Mutations in an antibody Fv directed at a Streptomyces subtilisin inhibitor domain

The target is a subtilisin inhibitor domain-containing protein from Streptomyces aurantiogriseus, possibly represented here by a single domain. All structures and binding effects below are computational predictions, with no experimental measurement behind them.

Target sequence: MAGGALAAVLMVTGTSMATAVPAAAAGAKYKCVAEAHLDLGRPKATSSCKKSASGKKVSKHRVKLVCDVVRGRGTPHEVPRVLYGPWVKPGQKSTVMCGFSSFTRSWAVETKA

Starting Fv: VH: EVQLQESGPSLVKPSQTLSLTCSVTGDSITSNLWSWIRKFPGNKLEYMGYIYFNGYTVYHPSLKSRISITRDTSKNQYYLQLNSVTTEDTATYYCARGGLEYWGQGTSVTVSS VL: DIVLTQSPATLSVTPGDSVSLSCRASQSVDDSLHWYQQKSHESPRLLIKYATTSMSGIPSRFSGSGSGTDFTLSINSVETEDFGMYFCQQSKKFPLTFGGGTKLEIK

The two are predicted to dock like this:
């Protein structure tokens, strides 16, 4: 009974494909999301990543937050402002917040492979 | 210099409505975010709700059926109305701005027969 | 609701001592944790916002640390003017909640 085993022995590969390598690399794929909420009325957004076999390779991610900032006292108008959180590794959160007198327009996550 | 000052009755009977005024100087209530907070006997603080620069309001869920926060922009004042009070509403009431960096002096309200 | 648990409830010290006040959240609040001082017959005073950022005019002996669920306010070399109540507060999730406070008192 010794050894050999299964496919590896059988097939050829005395090395387990494990294997190690491709499976570990595949296990490093991520799905990343951005979420937004209000922090005492201020638009705030956060990106995060979790491992997912159906995801993609990610070395770092950041959140993008777009706000409409209200300016002018007598005749208010909105000025768009784009903000980014810091680039961070998967397992960490990237966060950014707009000022008071702002509305959330959109948010997204950006990734690098 | 931003200053906030609470005013209103110090004694209210059960089942009545508590009405308080926050008078603001040094800033316009048509910008930023304006809060009501209360401190019960025994040093427990409760965040009651806010009115945002555009008039939108957010209330603590436990108070939602009885609370109203309104404003008069021409007087630069905002108001707390708390209906159907009981002795458990006895507290010091504070108005505050923004990320709670400015507070009024507080006004003590007792609910008693 | 996110519960903030402050410990100890009372801290008795001599001026010149260095102390740490703890605030623990029932779930993560990320960095959305703020510290206030309230002296007798005064309104709360914001000391530290977003866990680590000191407000303008706050003495450098005050510092904040932590993230997620465990937060600390440190006071190096307590001065007589520092005695009073200290509260933490979270702004991650509505309703906004305060801790029960730590009383810093003279020994």
């Amino acid at each position: 009974m010794a050894g050999g085993a299964l496919a590896a022995v059988l097939m050829v590969t005395g090395t387990s494909m494990a294997t190690a390598v491709p499976a570990a690399a595949a296990g490093a794929k991520y799905k990343c999301v951005a979420e937004a909420h209000l922090d005492l009325g201020r638009p705030k957004a956060t990106s995060s990543c979790k491992k997912s076999a159906s995801g993609k390779k990610v070395s770092k991610h950041r959140v993008k937050l777009v706000c409409d900032v209200v300016r002018g006292r007598g005749t208010p108008h909105e000025v768009p402002r784009v903000l980014y959180g810091p680039w961070v590794k998967p397992g960490q959160k990237s966060t950014v917040m707009c000022g008071f007198s702002s509305f959330t327009r959109s948010w997204a996550v950006e990734t690098k492979a | 210099e931003v200053q906030l000052q609470e005013s209103g009755p110090s004694l209210v009977k059960p089942s009545q409505t508590l009405s308080l005024t926050c008078s603001v100087t040094g800033d316009s209530i048509t910008s930023n975010l304006w809060s009501w907070i209360r401190k019960f006997p025994g040093n427990k603080l409760e965040y009651m709700g806010y009115i945002y620069f555009n008039g939108y309001t957010v209330y603590h869920p436990s108070l939602k059926s009885r609370i109203s926060i309104t404003r008069d922009t021409s007087k630069n004042q905002y108001y707390l109305q708390l209906n159907s009070v009981t002795t458990e509403d006895t507290a010091t009431y504070y108005c505050a701005r923004g990320g709670l960096e400015y507070w009024g002096q507080g006004t003590s309200v007792t609910v008693s027969s | 609701d996110i519960v903030l648990t402050q410990s100890p409830a009372t801290l008795s010290v001599t001026p010149g001592d260095s102390v740490s006040l703890s605030c623990r959240a029932s779930q993560s609040v990320d960095d959305s944790l703020h510290w206030y001082q309230q002296k007798s017959h005064e309104s709360p005073r914001l000391l530290i916002k977003y866990a680590t950022t000191s407000m303008s005019g706050i003495p450098s002996r005050f510092s904040g640390s932590g993230s997620g669920t465990d937060f600390t306010l440190s006071i190096n070399s307590v001065e007589t003017e520092d005695f009073g109540m200290y509260f933490c507060q979270q702004s991650k999730k509505f309703p906004l909640t305060f801790g029960g406070g730590t009383k810093l008192e003279i020994k």

The site includes target residues His37 to Lys44 and Met97 to Phe103, with Val70, Arg73 and Lys93 nearby. Leu40, Gly41, Phe100 and Ser101 lie in loops, while Asp39, Lys44 and Phe103 lie in strands. Binder residues carry the prefix H: (heavy chain) or L: (light chain), and target residues carry none. Numbering is sequential along each chain. Every variant is made from, and compared with, the best design so far, initially the starting Fv.

Variant 1. H:Leu100→Ala shortens a CDR-H3 residue that grazes Leu40. The mutation is predicted to diminish binding sharply and is dropped. No reliable complex emerges, so the cause is uncertain, but the leucine may support the hydrophobic surface around Leu40 more than its light contact suggests.

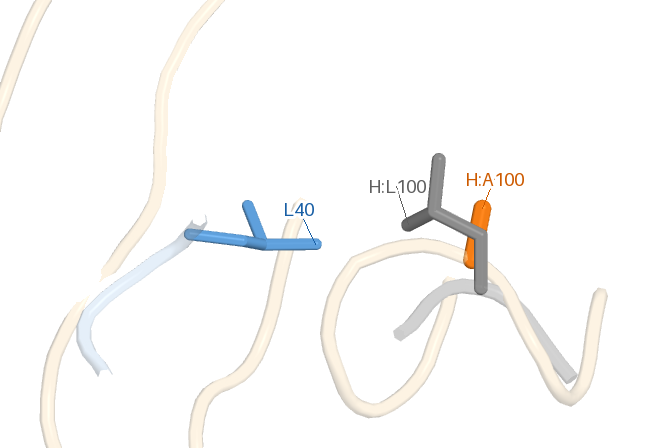
H:Leu100→Ala near Leu40, overlaid on the earlier pose, with the old side chain gray, the new one orange and target residues blue. The close-ups each come from a single predicted structure, whose polar contacts are dashed; the text follows the consensus of the predictions, so the two can differ.

Variant 2. L:Asp30→Val replaces a CDR-L1 carboxylate that forms a salt bridge with Lys93. This variant is predicted to bind more weakly and is set aside. The valine makes no lasting target contact, and the lost charge pairing is the likely cost.

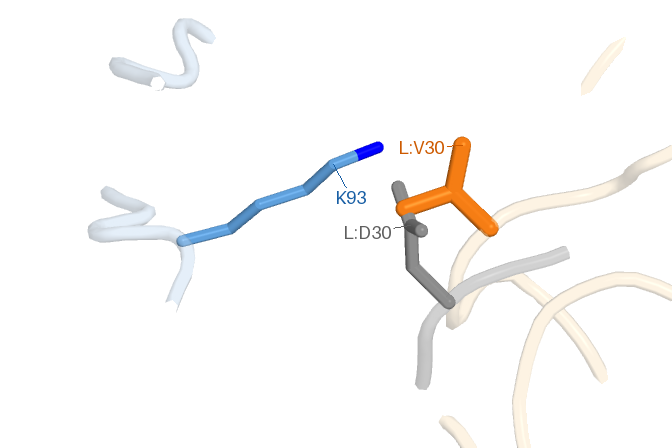
L:Asp30→Val with target Lys93.

Variant 3. In CDR-L3, L:Lys92→Tyr alters a side chain lying against His37. Predicted binding is essentially unchanged, and the lysine stays. Tyrosine also rests on His37, suggesting that this contact does not need a positive charge.

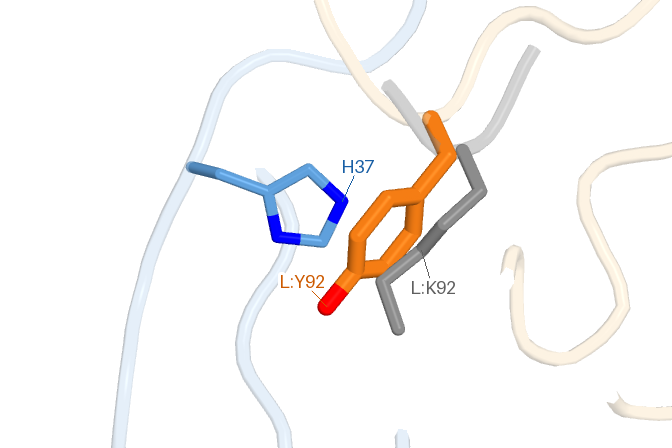
L:Lys92→Tyr with target His37.

Variant 4. H:Asn32→Ser is combined with H:Phe53→Val. The asparagine, in CDR-H1, contacts Phe100 and has a backbone hydrogen bond with Ser101; the phenylalanine, in CDR-H2, lies against Val70, Ser101 and Phe103. The pair is predicted to leave binding about the same and is not adopted. The serine only brushes Phe100, and the valine keeps Ser101 and Phe103 but not Val70. H:Tyr52 gains packing on Phe100 and trades its hydrogen bond to the Ser101 backbone for bonds to the backbones of Phe100 and Ser102. Gains and losses may cancel.

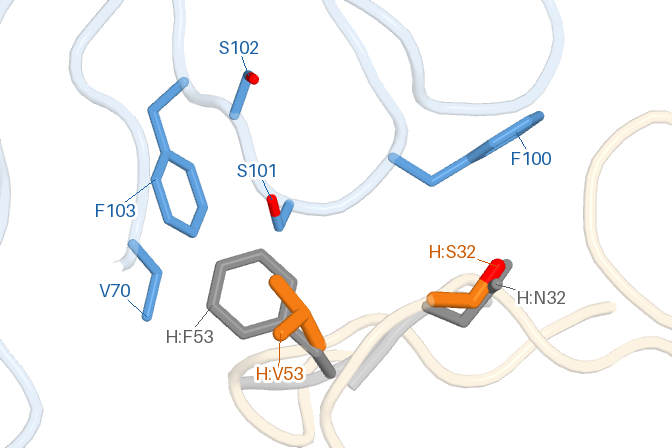
H:Phe53→Val and H:Asn32→Ser with Val70 and Phe100 to Phe103.

Variant 5. H:Asn32→Ser, beside Phe100 and Ser101, is now paired with H:Val58→Ala, at a CDR-H2 position with no steady contact. Little change in binding is predicted, and neither mutation is kept. Serine preserves the asparagine's contacts here and alanine stays clear of the target, though H:Tyr52 loses its bond to Ser101. The amide at position 32 appears dispensable.

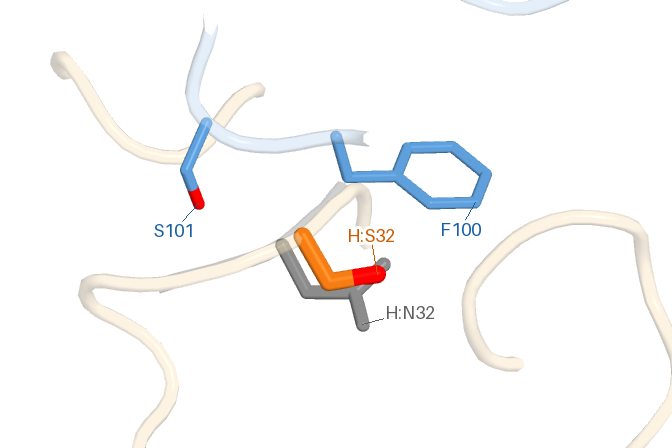
H:Asn32→Ser with Phe100 and Ser101.

Variant 6. H:Leu33→Arg changes a CDR-H1 residue packed against Leu40 and Phe100, while L:Asp30→Glu lengthens the partner of Lys93. Together they are predicted to diminish binding greatly, and both are discarded. The model cannot place this Fv with confidence. A charged arginine between hydrophobic side chains is the likelier culprit, although neither mutation is tested alone.

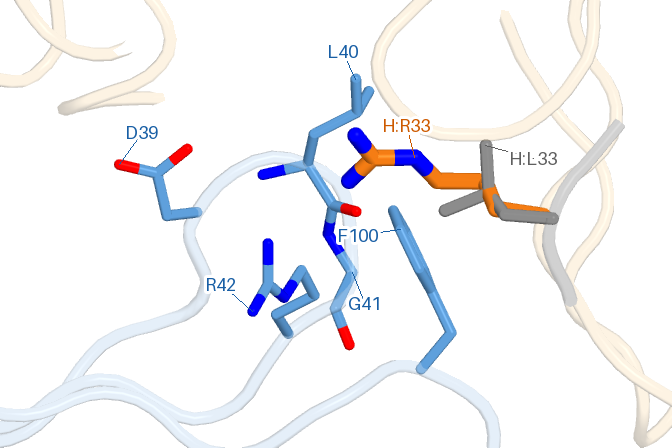
H:Leu33→Arg, overlaid on the earlier pose, with Asp39 to Arg42 and Phe100.

Variant 7. H:Phe53→Lys substitutes a flexible, charged side chain for the ring that meets Val70, Ser101 and Phe103. The variant is predicted to bind far more weakly and is not retained. Its docking is uncertain; plausibly, this largely nonpolar patch cannot compensate a lysine for the water it would shed.

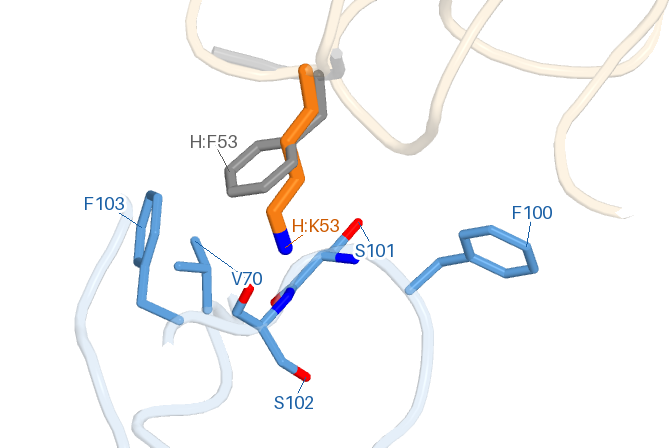
H:Phe53→Lys, overlaid on the earlier pose, with Val70 and Phe100 to Phe103.

Variant 8. H:Phe53→Tyr adds a hydroxyl to the same ring. This too is predicted to diminish binding severely, so phenylalanine remains. With no dependable complex to inspect, one can only infer that the patch lacks room, or a hydrogen-bond partner, for the hydroxyl.

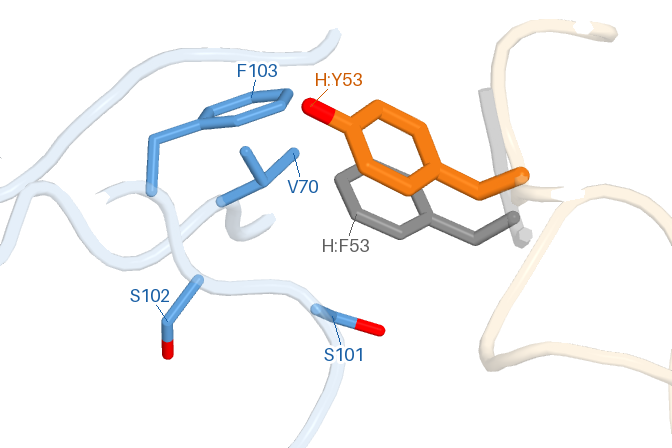
H:Phe53→Tyr, overlaid on the earlier pose, with Val70 and Ser101 to Phe103.

Variant 9. H:Ser31→Asn enlarges a CDR-H1 residue in marginal contact with Ser101. Binding is predicted to hold roughly steady, and the serine is kept. Asparagine makes the same faint contact, consistent with a position that accepts either small polar side chain.

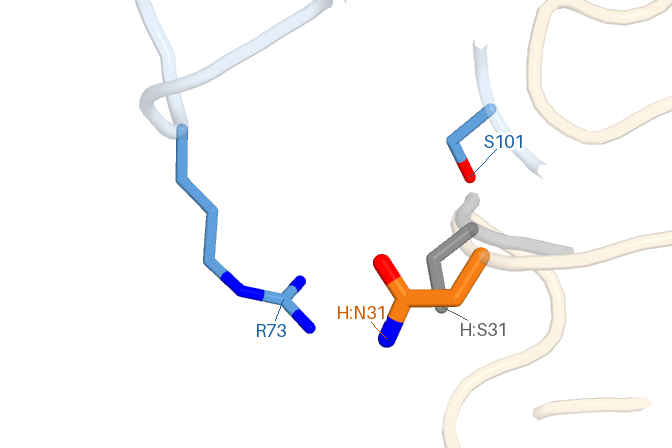
H:Ser31→Asn with Arg73 and Ser101.

Variant 10. H:Ser28→Thr, at a CDR-H1 position skirting Arg73, accompanies H:Phe53→Asp at the patch formed by Val70, Ser101 and Phe103. The resulting Fv is predicted to bind much more weakly and is abandoned. No trustworthy binding mode is found. The mutations are not separated, but an ill-suited aspartate would fit the results for lysine and tyrosine at position 53.

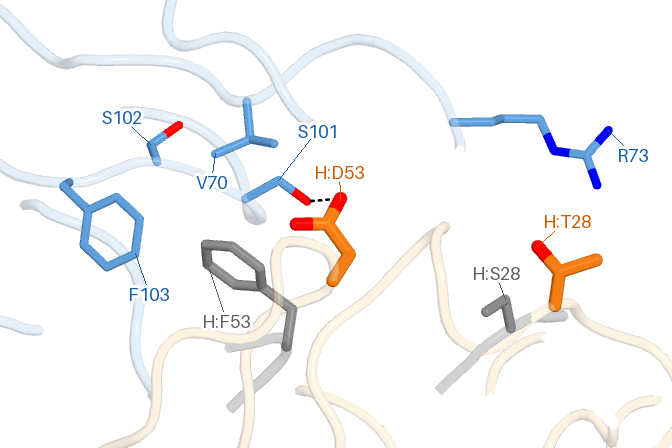
H:Phe53→Asp and H:Ser28→Thr with Val70, Arg73 and Ser101 to Phe103.

Variant 11. H:Gly98→Asn adds a side chain where CDR-H3 passes close to Leu40 and Phe100. It is predicted to diminish binding drastically, and the glycine stays. The complex is no longer well defined. Asparagine may crowd these target residues, or the loop may need a backbone shape that favors glycine.

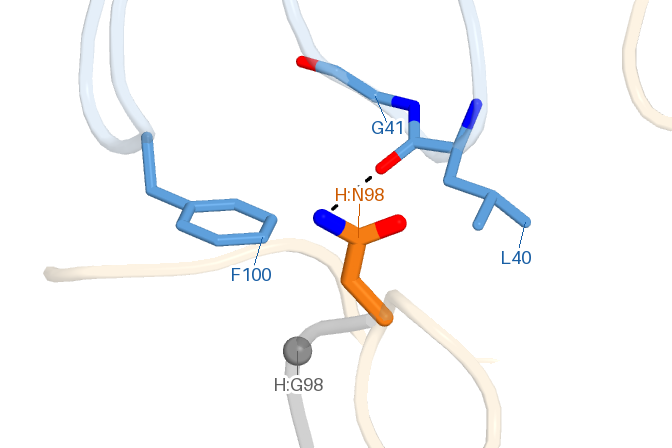
H:Gly98→Asn with Leu40, Gly41 and Phe100.

Variant 12. H:Ser28→Ile makes the residue at the fringe of Arg73 larger and hydrophobic. The predicted effect on binding is negligible, and the mutation is not taken forward. Isoleucine has no persistent target contact, so the position is probably peripheral. Elsewhere, L:Tyr50 gains a hydrogen bond to Arg42, with no evident benefit.

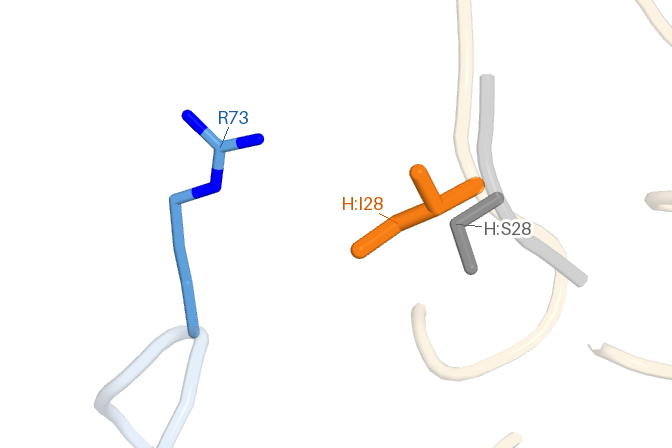
H:Ser28→Ile with target Arg73.

Variant 13. H:Tyr50→Val removes a CDR-H2 ring that lightly touches Leu40 and Gly41. The variant is predicted to bind far more weakly and is dropped. Its placement is unreliable, and the sparse original contacts do not explain so large a loss. The ring may brace neighboring binder residues around this target loop.

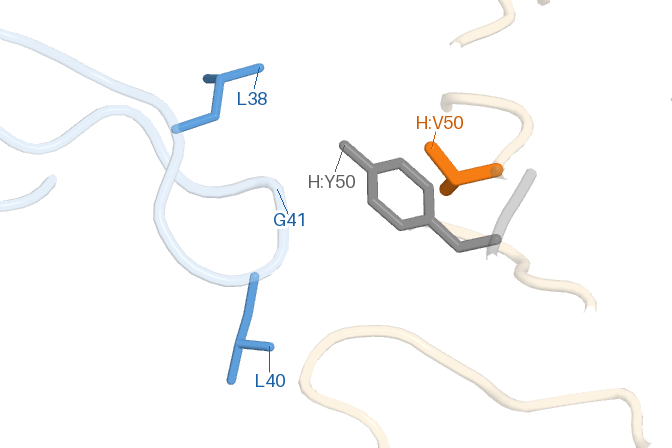
H:Tyr50→Val with Leu38, Leu40 and Gly41.

Variant 14. H:Tyr56→Asp changes a CDR-H2 residue with no steady target contact, and L:Leu96→Val shortens a CDR-L3 residue packed against Leu40. The combination is predicted to boost binding and becomes the best design so far. The aspartate also makes no steady contact, and the valine only grazes Leu40, so the contacts do not account for the gain. Relief of crowding or more favorable surface charge is possible, but neither mutation can be credited individually.

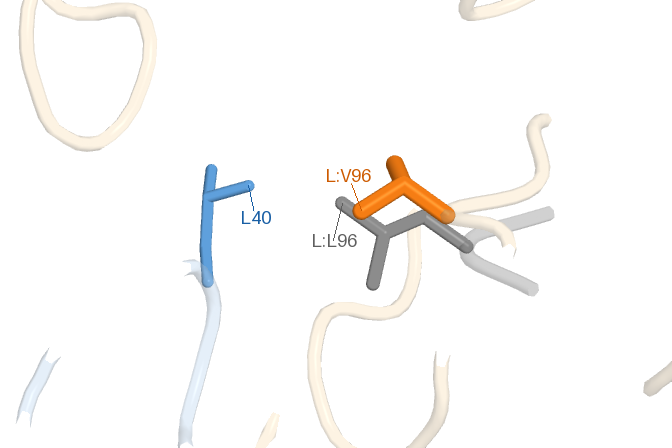
L:Leu96→Val with target Leu40.

Variant 15. On this new background, H:Tyr52→Glu replaces a CDR-H2 residue that lies against Gly41 and hydrogen-bonds to its backbone. The mutation is predicted to diminish binding heavily, so tyrosine is retained. No credible complex results. Glutamate lacks both the ring and the hydroxyl donor, and would probably bring a poorly satisfied charge up to the target backbone.

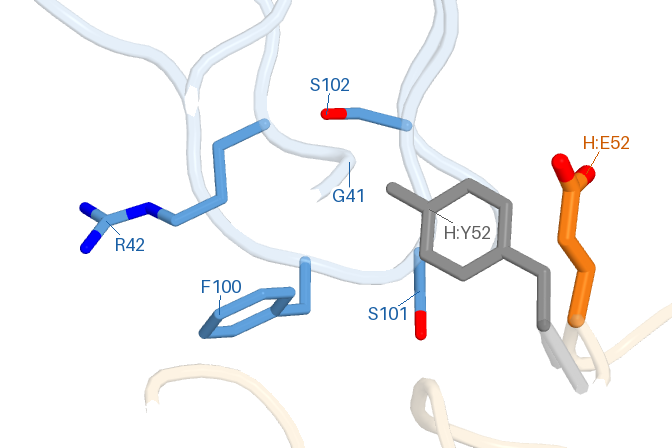
H:Tyr52→Glu, overlaid on the earlier pose, with Gly41, Arg42 and Phe100 to Ser102.

Variant 16. H:Phe53→Val, at the ring contacting Val70, Ser101 and Phe103, is made alone on the variant 14 background. This Fv is predicted to bind more tightly and becomes the best design so far. Valine keeps Ser101 and Phe103 and gives up Val70. H:Tyr52 gains a hydrogen bond to the Phe100 backbone, while L:Lys92 leaves His37. A compact nonpolar side chain may let H:Tyr52 settle against the loop, as also seen in variant 4. That variant's neutral result could reflect its accompanying H:Asn32→Ser or its different background.

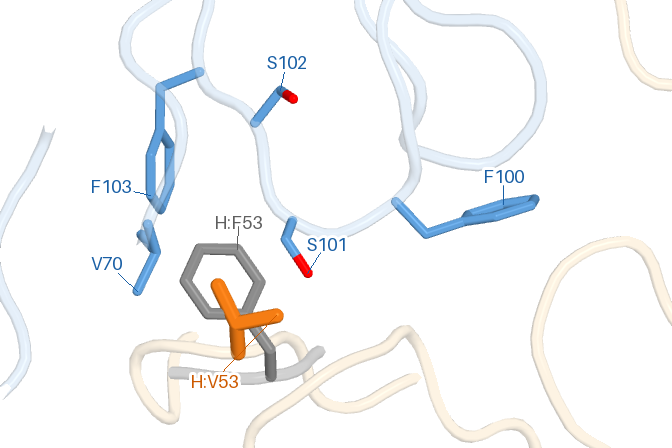
H:Phe53→Val with Val70 and Phe100 to Phe103.

Variant 16 is the best design overall, carrying H:Phe53→Val, H:Tyr56→Asp and L:Leu96→Val. It is predicted to bind far more tightly than the starting Fv, and its interface is modelled with confidence.

Final Fv: VH: EVQLQESGPSLVKPSQTLSLTCSVTGDSITSNLWSWIRKFPGNKLEYMGYIYVNGDTVYHPSLKSRISITRDTSKNQYYLQLNSVTTEDTATYYCARGGLEYWGQGTSVTVSS VL: DIVLTQSPATLSVTPGDSVSLSCRASQSVDDSLHWYQQKSHESPRLLIKYATTSMSGIPSRFSGSGSGTDFTLSINSVETEDFGMYFCQQSKKFPVTFGGGTKLEIK

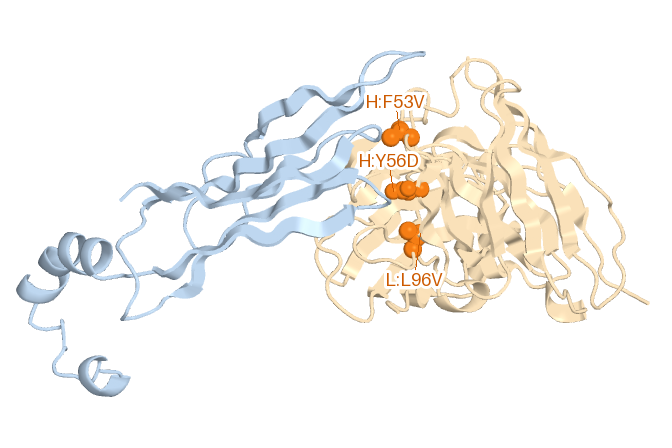
The final complex, with the target pale blue, the binder pale orange and side chains that differ from the start as orange spheres.

The predictions favor a hydrophobic enclosure for Leu40, supplied in the final model by H:Leu33, H:Leu100, L:Val96 and framework residue H:Tyr47, with H:Leu33 and H:Asn32 also covering Phe100. Beside it, they favor glycine at H:98 and tyrosine at H:50. Along Phe100 to Phe103, they favor tyrosine at H:52, which both packs and hydrogen-bonds to the target backbone, and a compact nonpolar residue at H:53.

The light chain supplies the polar partners. L:Ser32, L:Tyr50 and L:Ser91 hydrogen-bond to Asp39, and L:Asp31 pairs with Lys44, although none of these is tested by mutation. Aspartate is preferred to valine at L:30, even though its salt bridge to Lys93 is not seen in the final model. The substitutions tried alone at H:28, H:31 and L:92 make little predicted difference. The changes to avoid, by these predictions, are charged or polar side chains at H:53, glutamate at H:52, probably charge at H:33, added bulk at H:98, and truncation of H:Tyr50 or H:Leu100, however slight their contacts look.